Nanobody substitutions against a ciliate PH domain

The target was a PH domain-containing protein from Intramacronucleata, a group of ciliates, and the sequence used may be just one domain of it. The site combined strand residues with neighbouring loops, and offered charged, polar and hydrophobic side chains.

The target sequence: MIMKEGWIFKRSRYLQQWKKRYAVLTKDHLLTFREKGTYINPTEAIKMDVCSTVKSSDDEINKEFSFKLDIAGTTFFFYAESYEEKEGWIGALGRSMIKPSIMIDEAFDNEYM

The starting binder, a 119-residue nanobody: QVKLQESGGGLVQPGGSLRLSCASSVPISDLSYMGWYRQAPGKQRELVAGILVKELENYADSVKGRFTISRDDAKNTVFLQMNSLTTEDTAVYYCNANTLRRDGNVSYWGQGTQVTVSS

Predicted complex (target, then binder):
Amino acid sequence: MIMKEGWIFKRSRYLQQWKKRYAVLTKDHLLTFREKGTYINPTEAIKMDVCSTVKSSDDEINKEFSFKLDIAGTTFFFYAESYEEKEGWIGALGRSMIKPSIMIDEAFDNEYM
Amino acid sequence: QVKLQESGGGLVQPGGSLRLSCASSVPISDLSYMGWYRQAPGKQRELVAGILVKELENYADSVKGRFTISRDDAKNTVFLQMNSLTTEDTAVYYCNANTLRRDGNVSYWGQGTQVTVSS
């Protein structure tokens, strides 16, 4: 099931060049492709359960509508075509990183009336 | 190092069905992509169906609605259910698997299984 998809720009790790990618967020993965609609030969397949943070990065890397996705030892940078798309991506990615067991634990800890 | 073994090919009449299997020597949960390609005599190998990260399926236009790809992680096996077969489906069918590593895709192929659709 696809949670969000669309064109974004992804920064290459070595040369720090922006590359246009078709991004597809599923329940468990953020996938990027050179082409829309084929779903083969991804350029990245990032498992969401190993991601720690997603944040705006406009000021950090001086790039409008940018955001970053942190994984242990690696940071991926992206930018969208608009503020609305950027915020949509941050929200969708953030929701994919939330685990239901954390919410259950907070409910049990709040036993006071 | 990944070995793929196809099975289930054979001779079938038009309108019939076959189910191809592809067994993997490693857990298929470790493979980002598994798919089926086919090659008819005198033609180039073409994509038939694929499944990426067990969530995203794709099909060649010529097989949509007739073929279904599926996977069984417990058996380390990917299946291709082929229904409403025609003579145009006659080909050698190859299983393919890819792993996406930090340095790029690594691709593995089986030896192929013959599917022949004829009266």

Numbering runs sequentially along each chain and follows no antibody scheme. Every structure and effect here came from computing and comparing predicted interfaces, and none was measured. Each mutant was built on the best design so far, called the template. The first template was the starting nanobody, which the prediction could not place on the target with confidence.

When N98A+D103E+G104D went into the binder's CDR3, predicted affinity rose sharply. A defined pose appeared, with E103 forming salt bridges to target K10 and R21, hydrogen bonding through its backbone to R34 and resting against T43, though close to the like-charged E44. Binder D104 formed a salt bridge with target R34, while A98 made no steady contact. Two carboxylates facing basic residues probably helped anchor the loop, although the three substitutions were not separated. This mutant became the template.

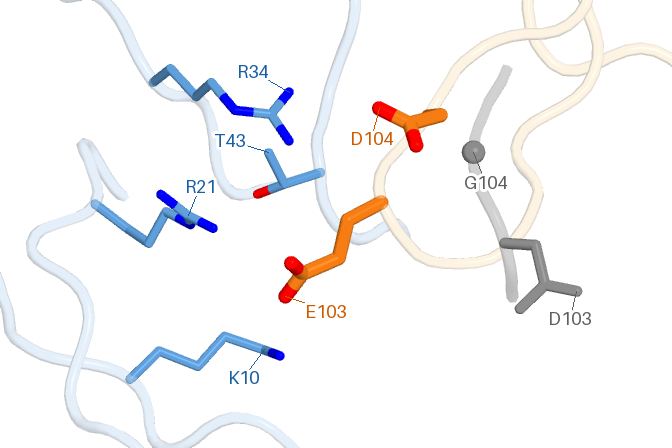
D103E and G104D near target K10, R21, R34 and T43, with the old binder laid onto the new pose, old side chains in gray, new ones in orange and target residues in blue. Only one of the repeated predictions is pictured each time, with dashes for its possible hydrogen bonds; a bond that most other predictions lack is treated as absent in the text.

Basically, M34L+L56I+N58Q pushed predicted binding far downward, leaving no reliable pose. In the template's CDR2, L56 had lain against target I2, T26, L31 and Y39, and N58 had hydrogen bonded to the backbone of T38. Binder M34 had no steady contact. Isoleucine branches closer to the backbone than leucine and may have fitted that patch poorly, but any of the three could have been responsible.

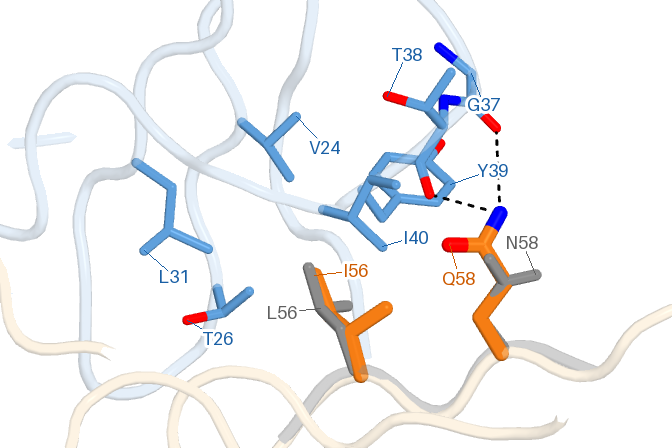
L56I and N58Q near target T26, L31, T38 and Y39.

As far as predicted binding went, E55D+D104N+N105G was highly detrimental, and the pose became uncertain. Binder E55 had hydrogen bonded to target T26 and H29 and to the backbone of K27 and D28, a network that a shorter aspartate might struggle to reach. D104N removed the charge facing target R34, and N105G removed a side chain that had rested on target N41.

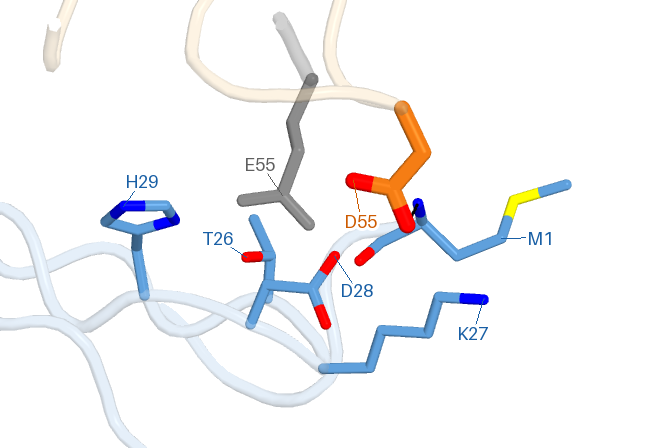
E55D beside target M1, T26, K27, D28 and H29.

Under L52I+R102Y+D104N, the modelled interface became much weaker, again without a dependable pose. Binder L52 had touched target F33 and P42, and binder R102 had touched Y14. This mutant shared D104N with the previous one, which cast suspicion on the loss of the salt bridge to target R34.

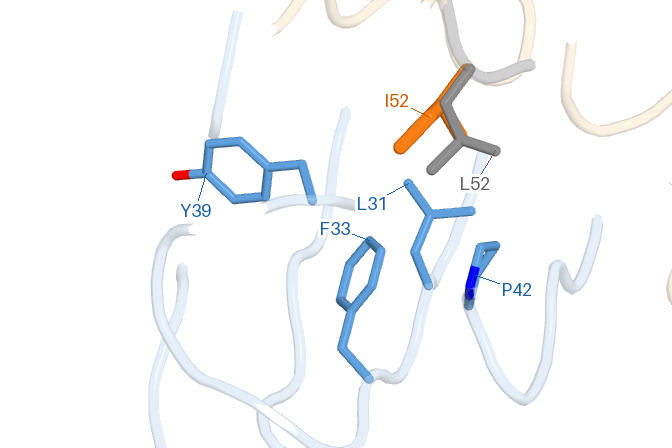
L52I beside target L31, F33, Y39 and P42.

The predicted outcome of Y33F+E57I+L100I was a more stable complex. In CDR3, L100 had lain along target T43, E44 and A45, whereas I100 met P42, E44 and A45, plausibly gaining a hydrophobic fit against the proline ring. In CDR1, the new F33 only grazed target I40, which the tyrosine had pressed against, and binder position 57 made no steady contact either way. The source of the gain was unclear, and all three substitutions entered the template.

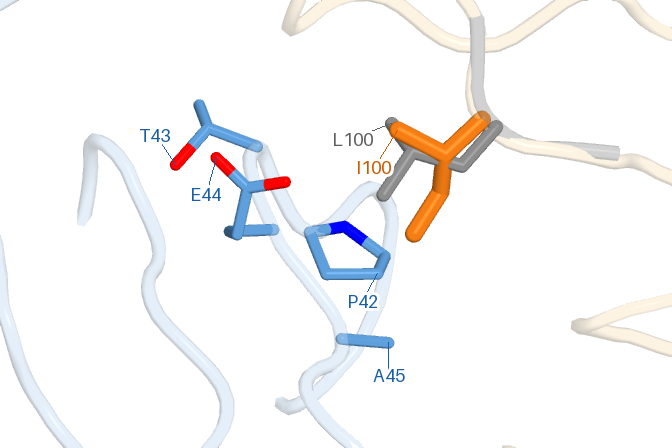
L100I beside target P42, T43, E44 and A45.

L52W+N58I+D104N within the binding loops strongly disfavored predicted binding, and no trustworthy pose remained. Tryptophan added considerable bulk where binder L52 had met target F33 and P42. Isoleucine had no side-chain amide to hydrogen bond with the backbone of target T38, and the charge opposite R34 was missing once more.

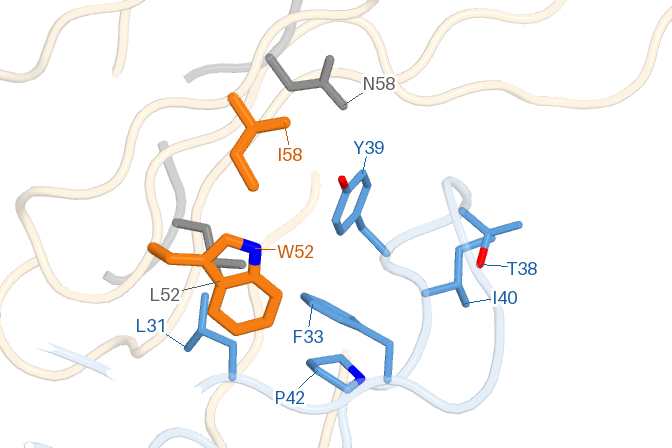
L52W and N58I near target L31, F33, T38, Y39 and P42.

When L52I+L56S+N58A was put into CDR2, predicted affinity fell steeply and the binder could not be placed with confidence. Serine offered little to replace the packing of binder L56 on target T26, L31 and Y39, and alanine could not supply the side-chain hydrogen bond to T38. Binder D104 was intact, so changes in CDR2 alone were enough to unsettle the model.

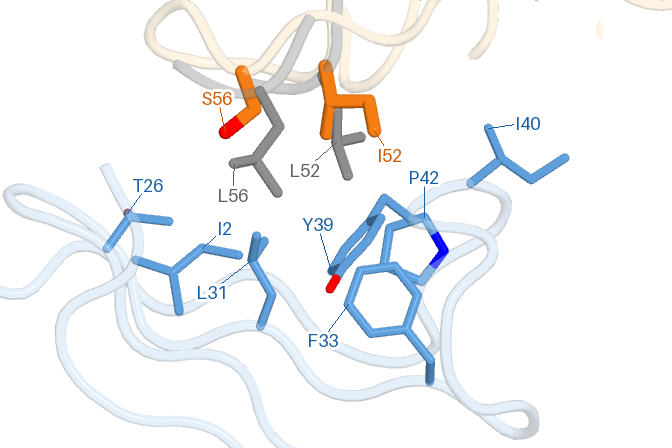
L52I and L56S near target T26, L31, F33, Y39 and P42, with the mutant laid onto the earlier design's pose.

Basically, S32V+N58Q+N105S pushed predicted binding upward. Binder S32 had made no steady contact, but V32 settled against target P42. The longer Q58 hydrogen bonded to the backbone of both T38 and Y39, and S105 kept the asparagine's contact with N41 and its bond to the P42 backbone. Elsewhere, binder L52 took over target L31 and Y39 from L56, binder F33 closed on I40, and E103 lost its salt bridge to R21. The added packing and hydrogen bonding may both have helped. This became the template, showing that N58Q could be accommodated despite its earlier appearance in a poor mutant.

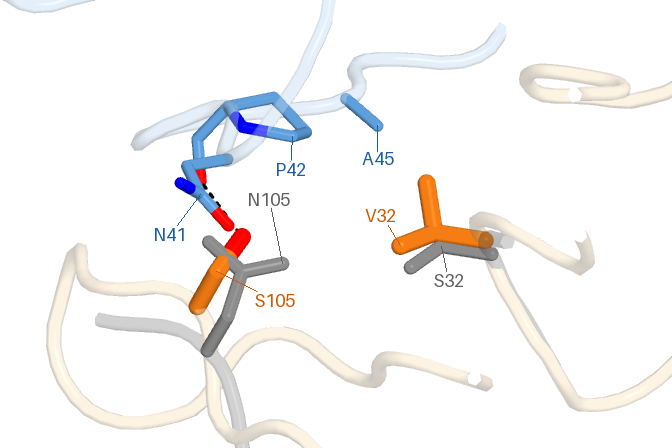
N105S and S32V near target N41, P42 and A45.

As far as computed binding went, I100L+E103D+S105N was detrimental. Binder L100 lost the contact that isoleucine had with target P42. D103 kept the salt bridge to K10 and added one to R13, and N105 made the same contacts as serine. The lost packing on the proline was a plausible cause, and the extra salt bridge did not rescue the mutant.

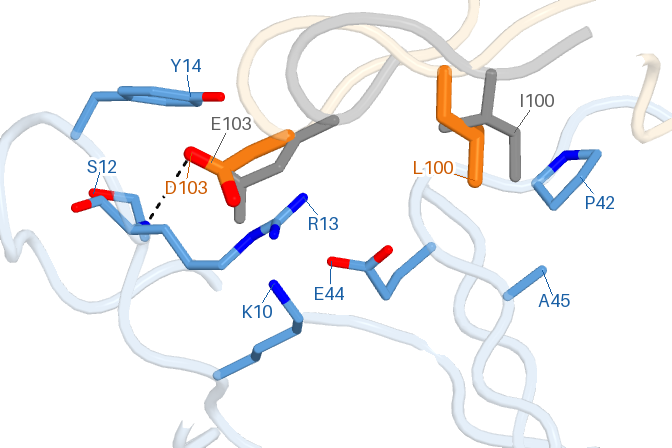
E103D and I100L near target K10, S12, R13, P42, E44 and A45.

Under L52A+R102L+E103D, the predicted interface became neither appreciably stronger nor weaker, and the template stayed. Binder A52 gave up the leucine's packing on target L31, F33 and P42 and only brushed Y39, while E55 lost several hydrogen bonds. In exchange, L102 lay against target Y14, which the template's arginine did not steadily touch, and D103 kept K10 and added a bond to the Y14 backbone. Gains and losses may have cancelled.

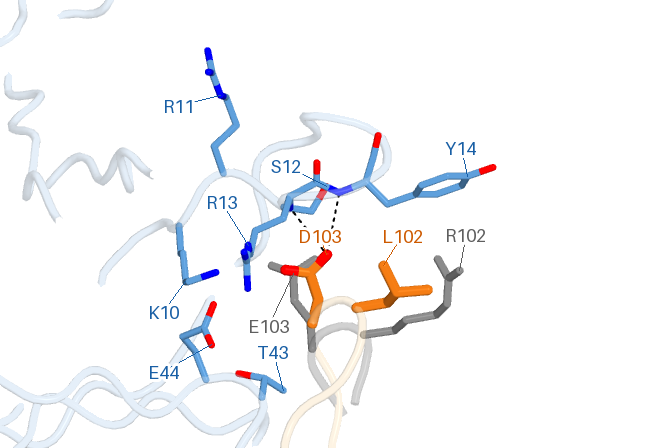
E103D and R102L near target K10, S12, R13 and Y14.

The computed outcome of R102M+E103K+S105K was a greatly destabilized complex. Binder K103 lost the salt bridge to target K10 and the bond to the R13 backbone, and both it and M102 merely skimmed R13. K105 hydrogen bonded to N41 but no longer to the P42 backbone. A positive charge among the target's lysine and arginines was the likeliest problem.

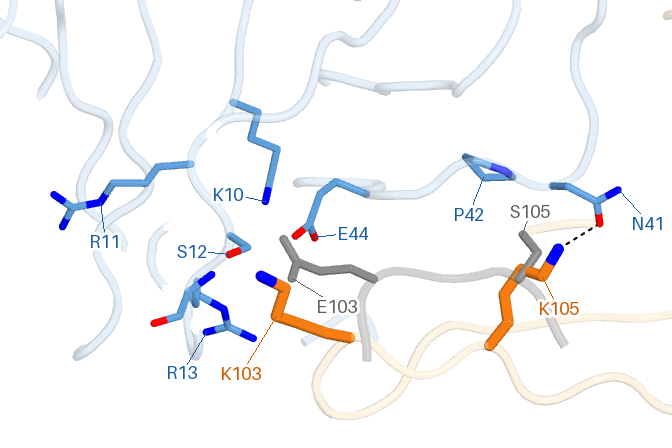
E103K and S105K near target K10, R13, N41, P42 and E44.

L52F+E103D+S105P within the binding loops heavily disfavored binding in the model. Binder F52 traded target L31 and P42 for I40, and D103 held K10 but lost S12 and R13. Proline, which has no hydrogen bond donor, left position 105 without its bond to the target P42 backbone. Since E103D had appeared in a neutral mutant, the other two substitutions were the stronger suspects.

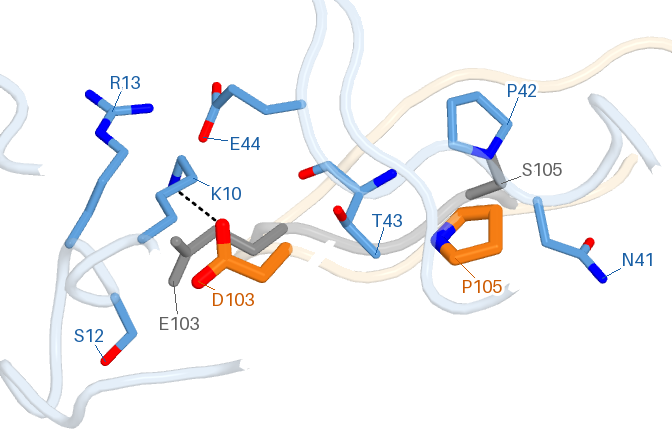
E103D and S105P near target K10, S12, R13, N41 and P42.

When D104S+S105T+S107Y went into CDR3, expected affinity dropped a long way. Binder S104 made only a hydrogen bond to target R34 where there had been a salt bridge, and T105 stayed on N41 but lost the P42 backbone bond. Y107 packed on and hydrogen bonded to N41, which serine had hardly reached, but this apparently could not cover the losses.

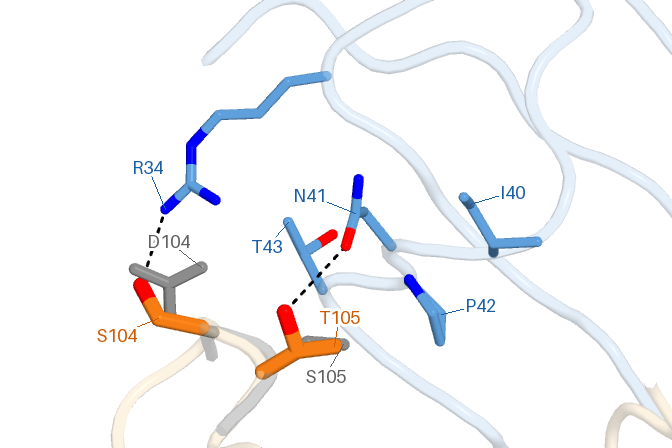
S105T and D104S near target R34, N41, P42 and T43.

Basically, F33K+L56V+S107P pushed modelled binding far downward. Binder K33 still lay against target I40 and added a bond to its backbone, V56 touched Y39 instead of T26, and P107 lost a faint contact with N41. Binder Q58 and E103 also lost their bonds to the backbone of Y39 and R13, respectively. Placing a charge beside the hydrophobic I40 may have been costly, but the contacts identified no single cause.

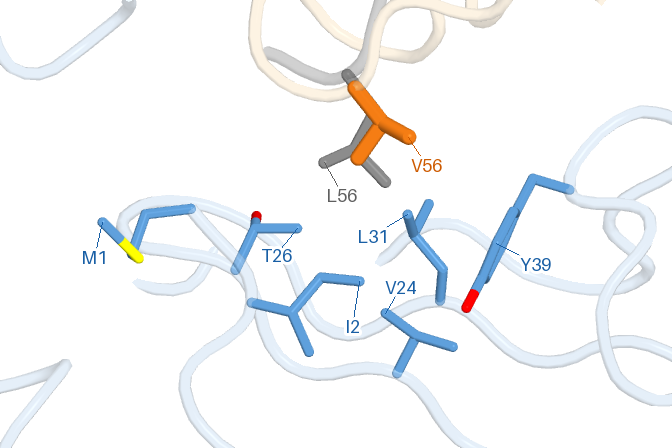
L56V near target I2, T26, L31 and Y39.

As far as predicted binding went, L52R+D104Y+S105T was severely detrimental, with no convincing pose. Arginine brought a charge to the position facing the target's hydrophobic L31, F33, Y39 and P42, while tyrosine removed the acid that had paired with R34. Either could have done the damage, and S105T had also featured in an earlier large decline.

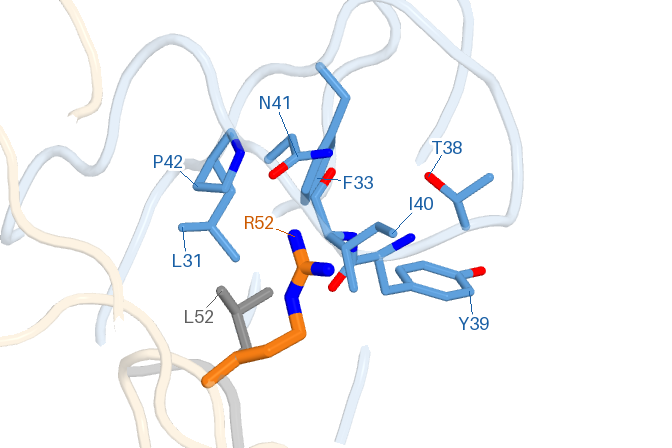
L52R near target L31, F33, Y39 and P42, with the mutant laid onto the earlier design's pose.

Under F33Y+L52I+S105R, the computed interface became weaker. Binder Y33 rested on target I40 as phenylalanine had. I52 touched Y39 and I40 but left target L31, F33 and P42, and R105 bonded to N41 and the I40 backbone instead of the P42 backbone. Binder Q58 also lost its bond to T38. Looser contact around the target's proline may explain the decline.

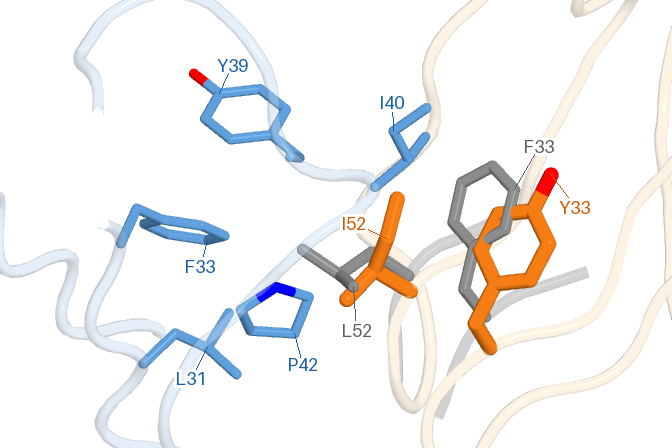
L52I and F33Y near target L31, F33, Y39, I40 and P42.

The predicted outcome of V32K+E103Y+S105Y was a far less stable complex. Binder K32 left target P42 and scarcely reached A45, and Y103 made no steady contact. Y105 lay against N41 and P42 and bonded to the N41 backbone, but the unchanged D104 lost its salt bridge to R34. With both acidic anchors gone, CDR3 probably had too little to hold it.

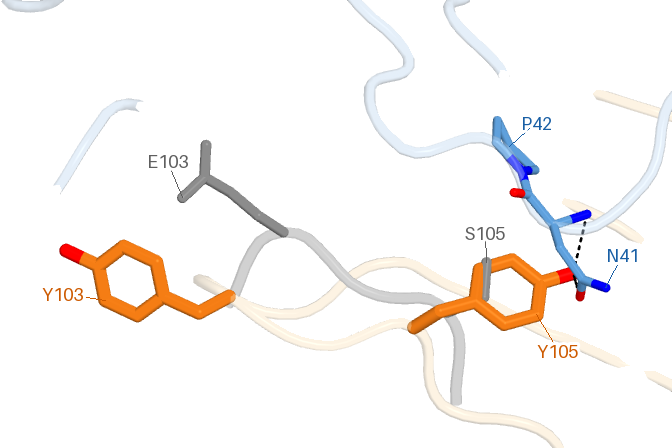
E103Y and S105Y with target N41 and P42, the old binder laid onto the new pose.

F33L+I100V+S105I within the binding loops strongly disfavored predicted binding. Binder L33 still met target I40, but the smaller V100 kept only P42 and A45, losing T43 and E44. I105 touched P42 with no polar group to bond to its backbone, and binder E55 lost its bonds to T26, K27 and D28. Hydrophobic character alone seemed insufficient without the appropriate size and hydrogen bonds.

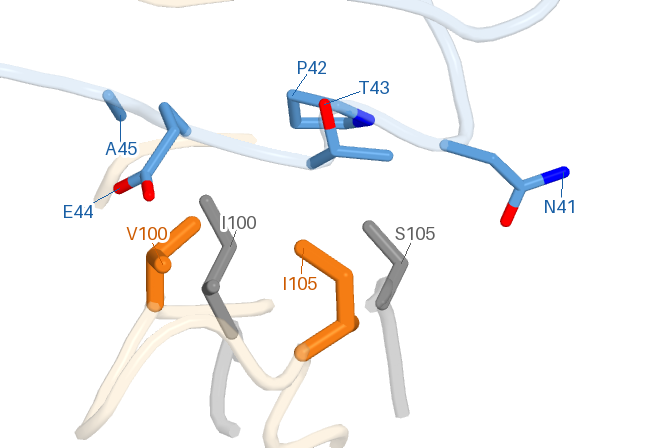
I100V and S105I near target N41, P42, T43, E44 and A45.

When S29D+L31F+D104E was put into the binder, predicted affinity held about level, and the template was kept. Binder positions 29 and 31 in CDR1 made no steady contact before or after, and E104 preserved the salt bridge to target R34. This suggested that charge mattered more than length at position 104.

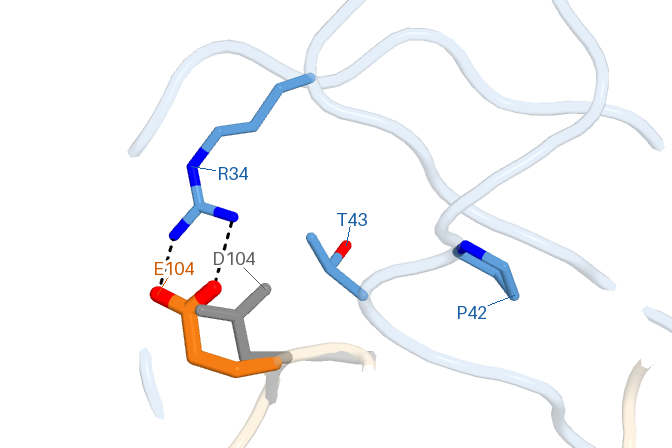
D104E near target R34, P42 and T43.

The best design overall was the template completed by S32V+N58Q+N105S, which also carried N98A+D103E+G104D and Y33F+E57I+L100I. It had a confidently modelled interface and was predicted to bind far better than the starting nanobody.

Its sequence: QVKLQESGGGLVQPGGSLRLSCASSVPISDLVFMGWYRQAPGKQRELVAGILVKELIQYADSVKGRFTISRDDAKNTVFLQMNSLTTEDTAVYYCNAATIRREDSVSYWGQGTQVTVSS

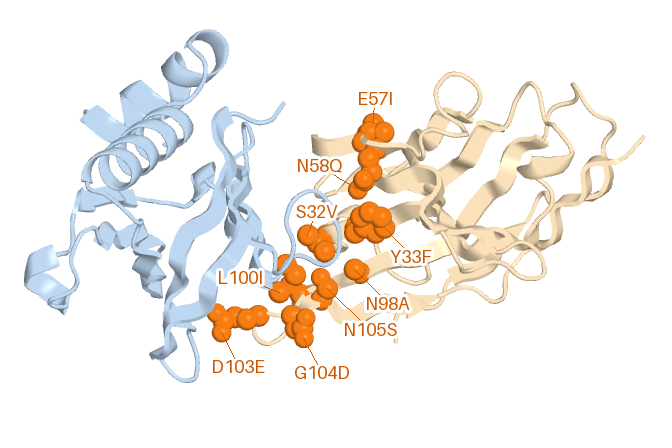
The final complex, with the target in pale blue, the binder in pale orange and side chains that differ from the start as orange spheres.

For this target, the predictions favored two acids in the binder's CDR3, with position 103 facing target K10 and R13, and position 104 paired with R34. Glutamate at 103 was in every improved mutant, while aspartate gave mixed results. Either acid served at 104, and every mutant that removed the charge at either position fared far worse. At binder position 105, the predictions favored serine or asparagine, each able to rest on target N41 and hydrogen bond to the P42 backbone.

Around target Y39, I40 and P42, the models preferred hydrophobic side chains: valine at binder position 32, an aromatic ring at 33, leucine at 52 and isoleucine at 100. Alanine at 52 was tolerated in one combination, but bulkier or branched replacements appeared only in poorer mutants. The rest of CDR2 did best with E55 bonded to the target's T26 to H29 stretch, L56 against T26, and Q58 reaching the backbone of T38 and Y39. Since the substitutions always came in groups, these preferences remain inferences, but the predictions argued against neutralizing the CDR3 acids, replacing L56, or putting positive charges at binder positions 32, 33, 52, 103 and 105.